# Editing an antibody against a LytTR-type domain

The surface this antibody covers is a patch of helix, strand and loop, where aromatic rings lie among charged side chains. It belongs to the target, an HTH LytTR-type domain-containing protein from Intestinibaculum porci. All structures and binding effects described here come from computer prediction, not laboratory measurement.

Target sequence: MMKIIDMNQMKEIKLEKHEIIYTESYLNTLHIYTAKAHYTIKGHLPAFCEQASLVRVHESYAINLRYLYDFDNHDVFLLNYDVRLPIGITYRTTFQDAYKHYFEE

Starting antibody Fv: VH: QVQLQQSGAELVKPGASVKLSCKASGYTFAKYIMNWVRQRPEQGLEWIGWILQIVGLTQYNEKFKGKATLTTDTSSSTAYMQLSRLTSEDSAVYFCARTMGFTEGPYWGQGTLVTVSA VL: DIVMTQSPATLSVTPGDRVSLSCRASQSISNYLHWYQQKSHESPRLLIKYASTLLSGIPSRFSGSGSGSDFTLSINSVEPEDVGVYYCQNGLTLSLTFGAGTKLELK

In silico complex, binder last:
Amino acid sequence: MMKIIDMNQMKEIKLEKHEIIYTESYLNTLHIYTAKAHYTIKGHLPAFCEQASLVRVHESYAINLRYLYDFDNHDVFLLNYDVRLPIGITYRTTFQDAYKHYFEE
Amino acid sequence: QVQLQQSGAELVKPGASVKLSCKASGYTFAKYIMNWVRQRPEQGLEWIGWILQIVGLTQYNEKFKGKATLTTDTSSSTAYMQLSRLTSEDSAVYFCARTMGFTEGPYWGQGTLVTVSA
Amino acid sequence: DIVMTQSPATLSVTPGDRVSLSCRASQSISNYLHWYQQKSHESPRLLIKYASTLLSGIPSRFSGSGSGSDFTLSINSVEPEDVGVYYCQNGLTLSLTFGAGTKLELK
């Protein structure tokens, strides 16, 4: 259970970590995408990833491995909408280690 | 080793329902997509749908909506497909397949023959 | 919905022949195209993933090429054991959309 303040509604929202599909960082905001809604908060992606148990794949993107269905050398593919997000060069090892750990559990 | 063991052959009458099973072993069942595929005699492979337990999602081929229902039982690592209102057109071999992430796999079950006969 | 079209429907060959099997997607699927072999009374077997990557244990006489919407599976020198049906499958989406298959048979 996480509490966030959605900038669009200007109110506190209770959010379960498992509902988050991915998060995008843009300027000083984080765009949180779930199956039900898109939320916008002020925040810093590395800190939010730690709090939300997300995996960084790019300087601007973090994903929830529960929604990962495939990837290649360049992109991760997430459930719902054929969402494709780039894998940053400096995040490849981090992503691969997290992927192996998650699916080996 | 990853294995998918499917239930035995079914002989059923038109109008009946049947529930096919696919028991998985060798991996964390809930974290992987399970697909179902039909192959009618002398015909190609038809995708029916998939289910992913950990996020509670399914997707069906539109042709099979209302015909097929996919469920799982995580405690027994078993995927199920119920086929309803069977007709002779439903006589086929039905496969389950784990296909997420081709780094290991894909893995296919051995198939279950369903014969619908008056 | 992406439609996969395979040609020819049947290919009759002599051992040692070089053969090519065609697969066309109704829209671009980049390199997300997989090739399966199915022998009589068996489950499908993946041969090639991502258009050109040969799976471990698959003979080197098999190769794949293409990108976008046009793909080819090649067998450099057909062996009698290669008899079966070959399916291309769209790997861009979660649906396992298969082509109708190409039956490879010996003359």

Antibody residues are marked HC (heavy chain) or LC (light chain) and numbered sequentially along each chain. Each trial edits the working design, the best so far, and is compared with it.

At the start, HC CDR-H1 meets target Tyr102, Phe103 and Glu105, while CDR-H2 rests on target Arg66, Tyr67 and Leu79. The LC loops reach target Tyr69, Asp70, Asp72, Phe77 and Leu79.

## Trial 1: LC Ser93

Is serine in place of LC Thr93 bad news for predicted binding? Yes, it suffers badly. The threonine, in CDR-L3, only grazes target Tyr69, yet removing its methyl group leaves the model unable to place the antibody reliably. So slight a contact does not explain the loss.

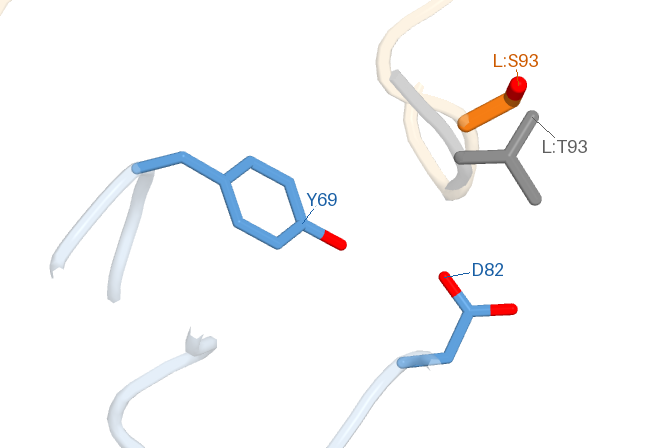
LC Thr93 (gray, old) and serine (orange, new) near target Tyr69 and Asp82 (blue), overlaid on the earlier pose. The close-ups each come from a single predicted structure, whose polar contacts are dashed; the text goes by what most predictions agree on, which may be fewer bonds.

## Trial 2: HC Glu31 and Tyr103, LC Asn32 and Met50

Might binding be expected to weaken with glutamate in place of HC Lys31, tyrosine in place of HC Thr103, asparagine in place of LC Tyr32 and methionine in place of LC Tyr50? Yes, greatly, and no dependable pose emerges.

HC Lys31 forms a salt bridge with target Glu105, which glutamate would probably repel. LC Tyr32 and Tyr50 hydrogen-bond to target Asp72 and Asp70, respectively, while HC Thr103 only brushes target Tyr99. No single edit can be blamed.

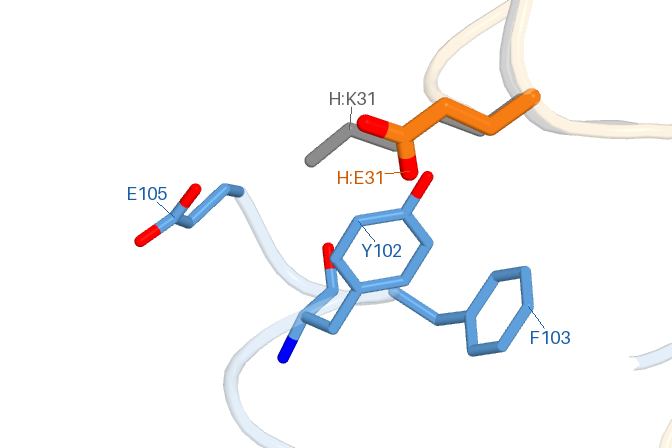
Glutamate at HC 31, overlaid on the earlier pose near target Tyr102, Phe103 and Glu105.

## Trial 3: HC Asp102

Does predicted binding survive aspartate in place of HC Phe102 intact? No, it weakens sharply, leaving the complex uncertain. This CDR-H3 ring lightly touches target Asp70, so the edit plausibly sets two negative charges together while removing a large nonpolar surface.

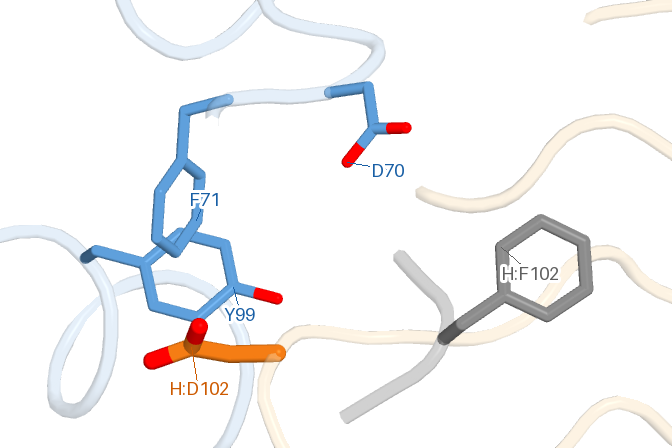
Aspartate at HC 102, overlaid on the earlier pose near target Asp70, Phe71 and Tyr99.

## Trial 4: HC Tyr52

Is there a predicted binding penalty from tyrosine in place of HC Leu52? Yes, a clear one. The CDR-H2 leucine skims target Arg66 and Leu79, whereas tyrosine packs against both and hydrogen-bonds to that arginine's backbone. These added contacts do not explain the decline, and show that touching more need not help.

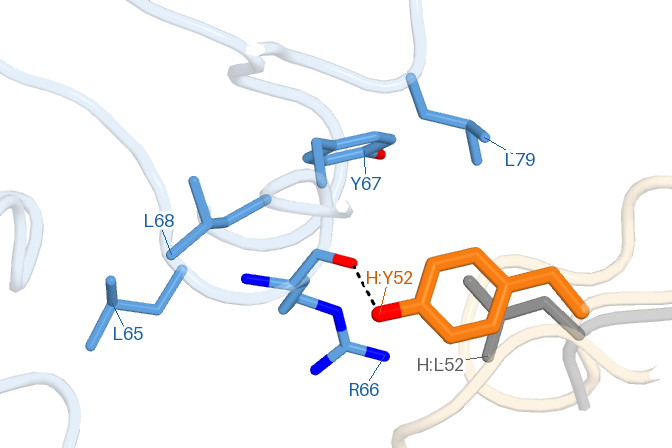
Tyrosine at HC 52 with target Leu65, Arg66, Tyr67, Leu68 and Leu79.

## Trial 5: HC Asn101 and Glu102, LC Ile50 and Tyr94

Is predicted binding better, worse or the same with asparagine in place of HC Gly101, glutamate in place of HC Phe102, isoleucine in place of LC Tyr50 and tyrosine in place of LC Leu94? Much worse, with no trustworthy pose.

Both HC positions border target Asp70, an unpromising neighbor for glutamate, and isoleucine cannot keep LC Tyr50's hydrogen bond to it. The packing of LC Leu94 against target Tyr69 and Leu79 may also be disturbed.

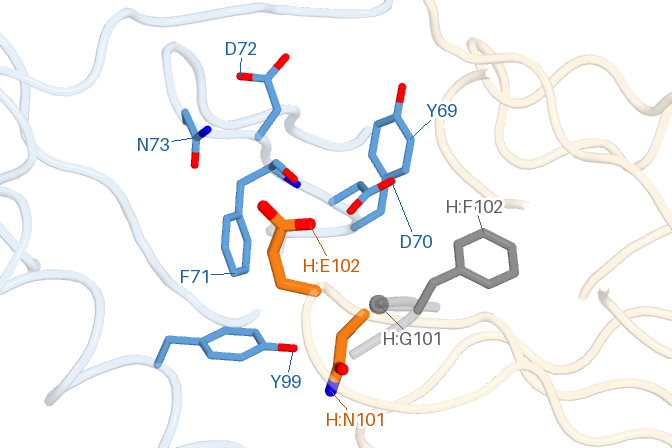
HC Asn101 and Glu102, overlaid on the earlier pose near target Tyr69, Asp70, Phe71, Asp72, Asn73 and Tyr99.

## Trial 6: HC Ile31, Ile57 and Asp101, LC Val32

Is it bad news for modelled binding to put isoleucine in place of both HC Lys31 and HC Leu57, aspartate in place of HC Gly101 and valine in place of LC Tyr32? Yes, it drops steeply, and the pose becomes unreliable.

Isoleucine cannot pair with target Glu105, valine lacks the ring that lies against target Phe77, and aspartate brings negative charge toward target Asp70. Any of these could contribute. HC Leu57 has only a glancing contact with target Asn80.

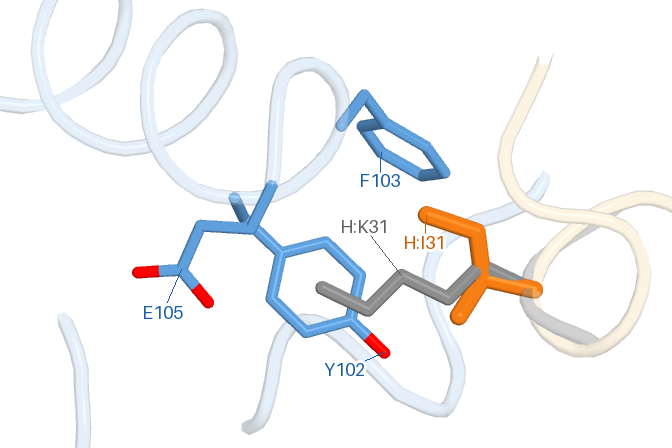
Isoleucine at HC 31, overlaid on the earlier pose near target Tyr102, Phe103 and Glu105.

## Trial 7: HC Thr33, Thr55 and Pro57, LC Arg94

Should poorer binding be expected from threonine in place of both HC Ile33 and HC Val55, proline in place of HC Leu57 and arginine in place of LC Leu94? Yes, far poorer, with no settled complex.

HC Val55 rests on target Arg66 and Tyr67, while LC Leu94 and, faintly, HC Ile33 meet target Tyr69 and Leu79. Polar replacements may spoil these largely nonpolar contacts, and proline may reshape CDR-H2.

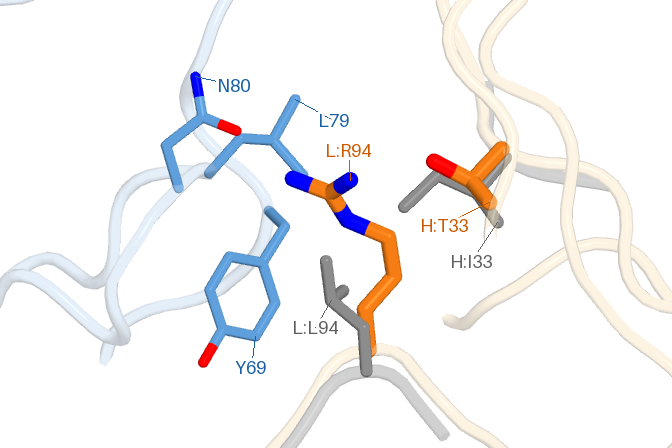
LC Arg94 and HC Thr33, overlaid on the earlier pose near target Tyr69, Leu79 and Asn80.

## Trial 8: HC Asp52

Does modelled binding come through aspartate in place of HC Leu52 unharmed? No, it falls a long way, and no credible pose remains. Nearby target Arg66 might seem a partner for an acid, but the leucine also borders target Leu79. With tyrosine also losing, the site seems to prefer a medium-sized nonpolar residue.

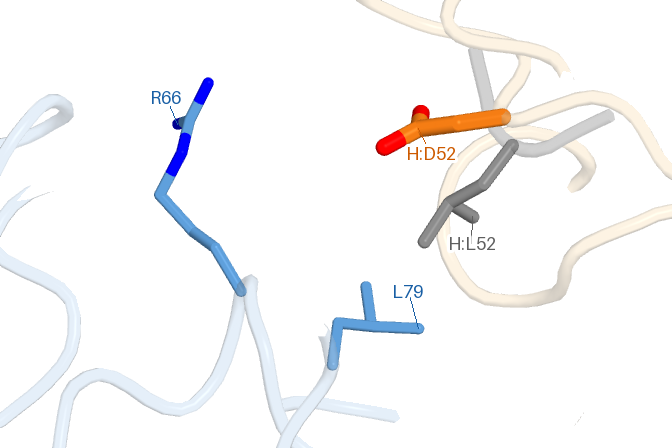
Aspartate at HC 52, overlaid on the earlier pose near target Arg66 and Leu79.

## Trial 9: HC Trp32, His55 and Tyr102, LC Ile94

Is there any predicted penalty from tryptophan in place of HC Tyr32, histidine in place of HC Val55, tyrosine in place of HC Phe102 and isoleucine in place of LC Leu94? Yes, a heavy one, and the antibody's placement is doubtful.

HC Tyr32 packs against target Phe103 and hydrogen-bonds to its backbone. All three HC edits add bulk, perhaps more than the interface accepts, but their effects cannot be separated from the LC edit's.

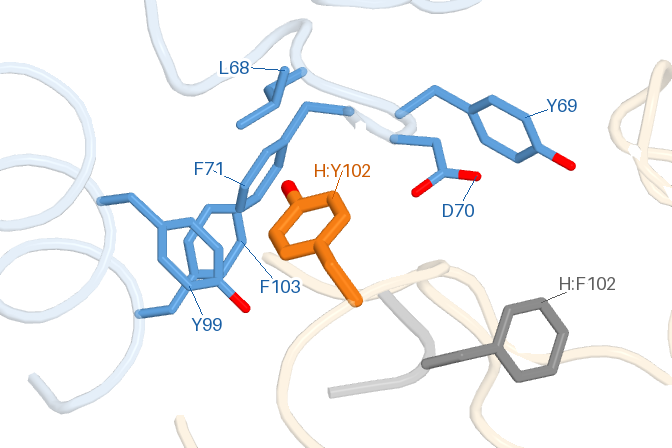
Tyrosine at HC 102 with target Leu68, Tyr69, Asp70, Phe71, Tyr99 and Phe103.

## Trial 10: LC Tyr93

Does tyrosine in place of LC Thr93 leave predicted binding better, worse or unchanged? Far worse, without a reliable pose. Both a smaller and a larger side chain lose in this setting, which the threonine's faint contact with target Tyr69 does not account for.

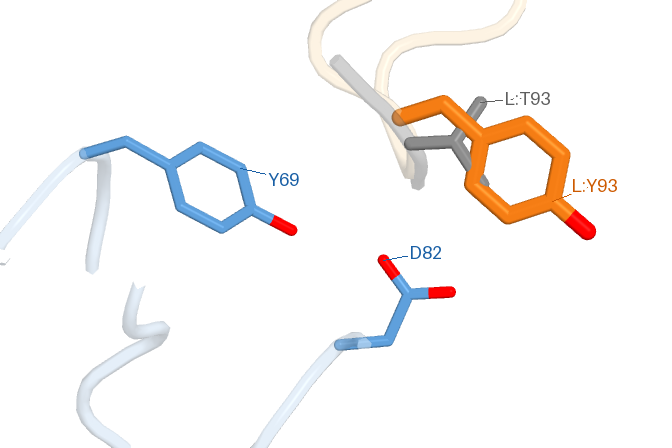
Tyrosine at LC 93, overlaid on the earlier pose near target Tyr69 and Asp82.

## Trial 11: HC His31, Arg33, Met57 and Leu101

Is predicted binding in trouble with histidine in place of HC Lys31, arginine in place of HC Ile33, methionine in place of HC Leu57 and leucine in place of HC Gly101? Yes, it suffers severely, and the model finds no convincing complex.

Mostly uncharged histidine is a poor partner for target Glu105. Arginine puts charge near target Tyr69 and Leu79, and leucine may crowd the glycine's spot beside target Tyr69 and Asp70. Which matters most is unresolved.

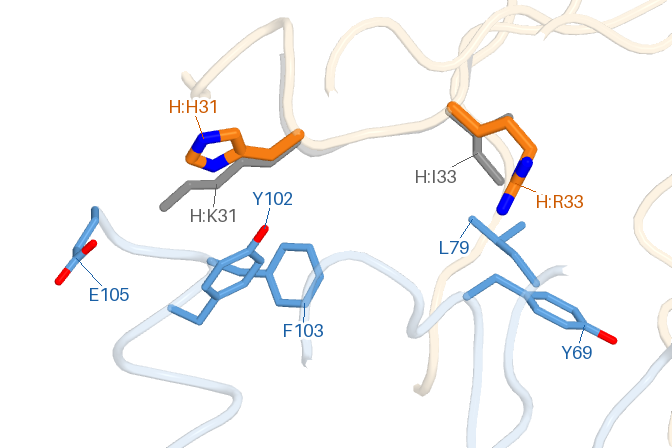
HC His31 and Arg33, overlaid on the earlier pose near target Tyr69, Leu79, Tyr102, Phe103 and Glu105.

## Trial 12: LC Met94

Might methionine in place of LC Leu94 be expected to bind more poorly? Yes, much more poorly, and its pose is uncertain. The leucine packs against target Tyr69 and Leu79. Methionine is also nonpolar, so shape or flexibility may matter in this arrangement, though the contacts cannot confirm it.

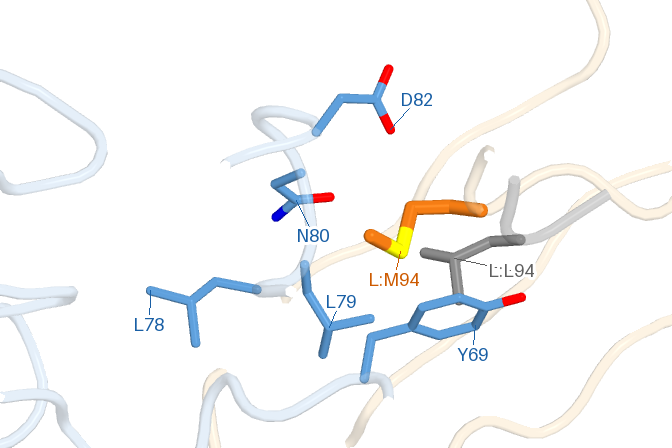
Methionine at LC 94 with target Tyr69, Leu78, Leu79, Asn80 and Asp82.

## Trial 13: HC Ala53, Pro100 and Glu103, LC Phe96

Does predicted binding withstand alanine in place of HC Gln53, proline in place of HC Met100, glutamate in place of HC Thr103 and phenylalanine in place of LC Leu96? No, it weakens greatly, with no firm pose.

HC Thr103 brushes target Tyr99, and the others make no lasting target contact. The cause may be indirect, such as proline bending CDR-H3.

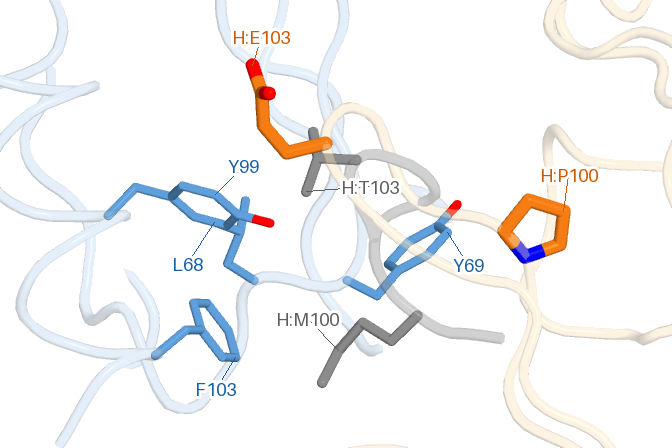
HC Glu103 and Pro100, overlaid on the earlier pose near target Leu68, Tyr69, Tyr99 and Phe103.

## Trial 14: LC Arg30, Phe32, Arg50 and Ser93

Is there any predicted penalty from arginine in place of both LC Ser30 and LC Tyr50, phenylalanine in place of LC Tyr32 and serine in place of LC Thr93? None; there is a large bonus, and all four edits enter the working design.

In CDR-L2, LC Arg50 trades the tyrosine's hydrogen bond with target Asp70 for a salt bridge with target Asp72, and packs against target Phe77 and Tyr81. In CDR-L1, LC Phe32 gives up the hydrogen bond to target Asp72 but keeps target Phe77 and adds Tyr81. A positive charge and a ring plausibly suit this acidic, aromatic patch. The backbone of LC Ser93 hydrogen-bonds to target Asp82. LC Arg30, replacing a serine without steady contacts, sits near the like charge of target Arg84.

The HC contacts shift too. HC Ile33 packs against target Tyr69, and the backbones of HC Gly101 and Phe102 hydrogen-bond to target Tyr69 and Asp70, respectively. HC Trp50 loses target Leu79, while HC Tyr32 and LC Leu92 lose hydrogen bonds to target Phe103 and Tyr69.

The credit belongs to the combination. LC Ser93 loses badly alone, so its effect evidently depends on its company.

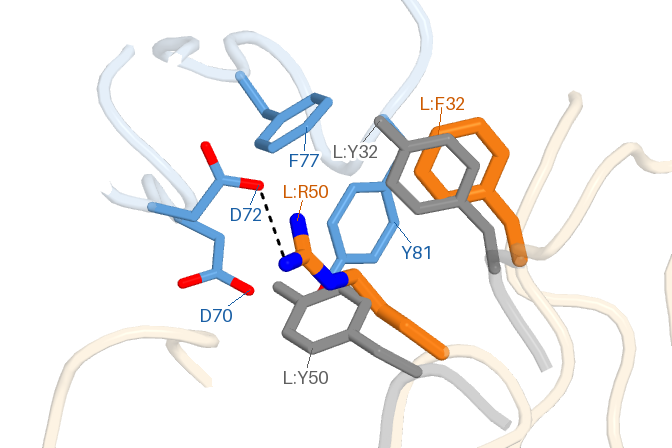
LC Phe32 and Arg50 with target Asp70, Asp72, Phe77 and Tyr81, the old antibody overlaid on the new pose.

## Trial 15: HC Tyr52

In this new setting, is tyrosine in place of HC Leu52 predicted to be better, worse or the same? Much worse, with no dependable pose. The leucine now grazes only target Arg66. A second loss for tyrosine suggests that a bulky ring suits this part of CDR-H2 poorly.

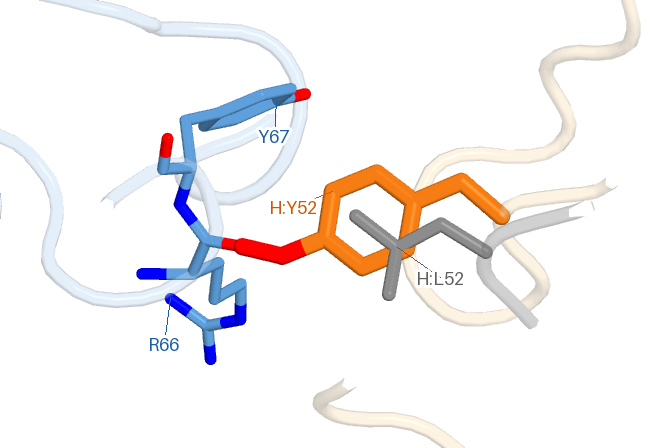
Tyrosine at HC 52 with target Arg66 and Tyr67.

## Trial 16: HC Trp32

Is tryptophan in place of HC Tyr32 bad news for predicted binding? Yes, it suffers. Either ring packs against target Phe103, and the variant gains a salt bridge from LC Arg30 to target Asp72 and a hydrogen bond from LC Arg50 to the backbone of target Phe71.

However, HC Met100 stops packing against target Tyr69, and HC Gly101 and Phe102 lose their backbone bonds to target Tyr69 and Asp70. The larger ring may unseat CDR-H3, whose grip seems worth more than the gains.

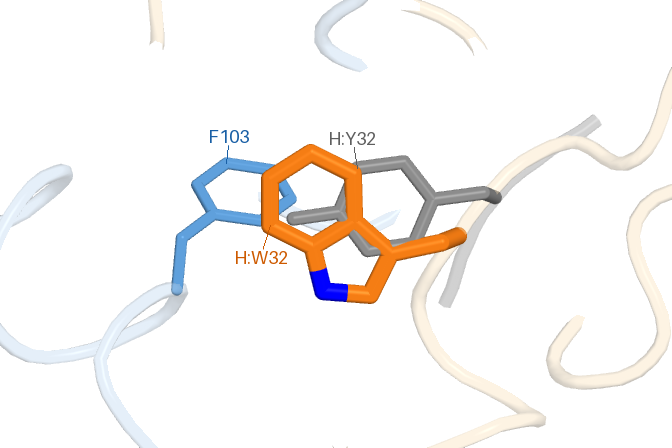
Tryptophan at HC 32 with target Phe103.

## Trial 17: LC Ser94

Might serine in place of LC Leu94 be expected to bind more poorly? No; it should bind better, and it joins the working design. The leucine no longer has a steady target contact, and serine just reaches target Asp82. That touch hardly explains the gain, though a small polar residue may sit more comfortably by the acid than an idle hydrophobic one.

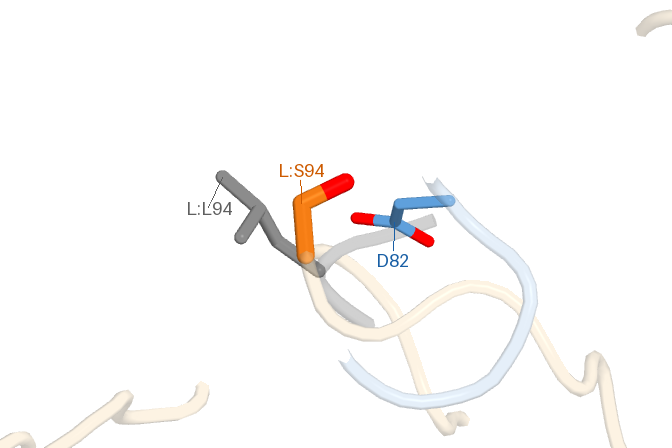
Serine at LC 94 with target Asp82.

## Trial 18: HC Met54

Does predicted binding survive methionine in place of HC Ile54 intact? No, it weakens. Both side chains pack against target Arg66, so the contacts offer no explanation. Branched isoleucine may hold CDR-H2 steadier than flexible methionine does.

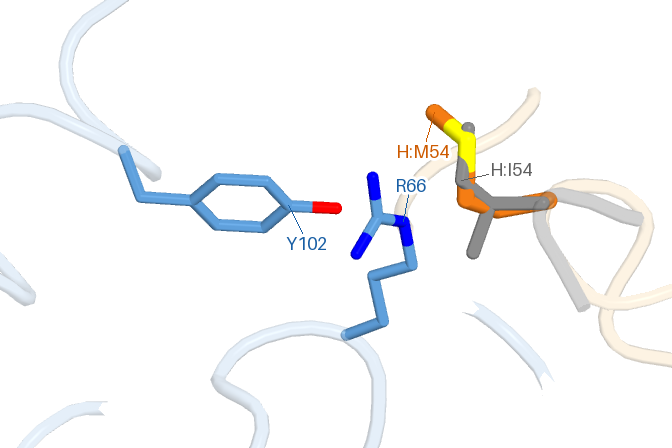
Methionine at HC 54 with target Arg66 and Tyr102.

## The best design and what this target wants

The best design keeps the starting HC and carries LC Arg30, Phe32, Arg50, Ser93 and Ser94. It is predicted to bind far better than the starting antibody, with a confidently modelled interface.

Final sequence: VH: QVQLQQSGAELVKPGASVKLSCKASGYTFAKYIMNWVRQRPEQGLEWIGWILQIVGLTQYNEKFKGKATLTTDTSSSTAYMQLSRLTSEDSAVYFCARTMGFTEGPYWGQGTLVTVSA VL: DIVMTQSPATLSVTPGDRVSLSCRASQSIRNFLHWYQQKSHESPRLLIKRASTLLSGIPSRFSGSGSGSDFTLSINSVEPEDVGVYYCQNGLSSSLTFGAGTKLELK

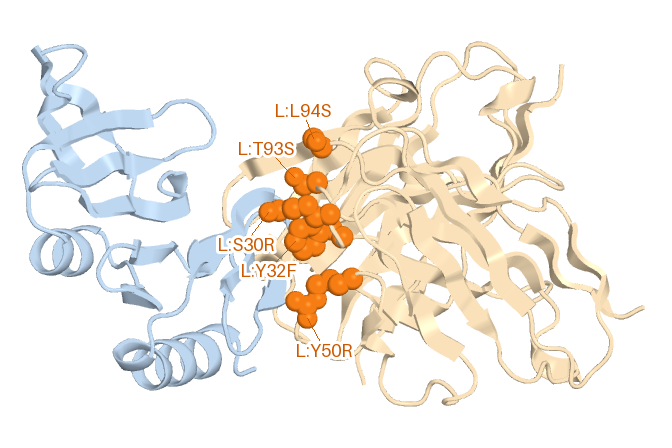
The whole final complex, with the target pale blue, the antibody pale orange and side chains that differ from the start as orange spheres.

The predictions favor CDR-H3 lying closely along target Tyr69 and Asp70, with backbone hydrogen bonds from HC Gly101 and Phe102. HC Phe102 also packs against both residues and target Leu68, Phe71, Tyr99 and Phe103, while nonpolar HC Ile33 and Met100 cover target Tyr69. Around this center, HC Lys31 holds target Tyr102, HC Tyr32 meets target Phe103, and branched HC Ile54 and Val55 rest on target Arg66, the valine also on Tyr67.

On the LC, they favor positive charge facing target Asp70 and Asp72: LC Arg50 bridges to both, and framework LC Lys49 to the former. The ring of LC Phe32 suits target Phe77 and Tyr81, the latter also covered by LC His34, Arg50 and Leu92. Near target Asp82, small polar LC Ser93 and Ser94 are favored in this combination, with LC Ser93 and Leu96 also packing against target Asn80.

The predictions argue against an acid at HC 102, tyrosine or aspartate at HC 52, tryptophan at HC 32 and methionine at HC 54. They also discourage judging an edit by its added contacts alone, or apart from its neighbors.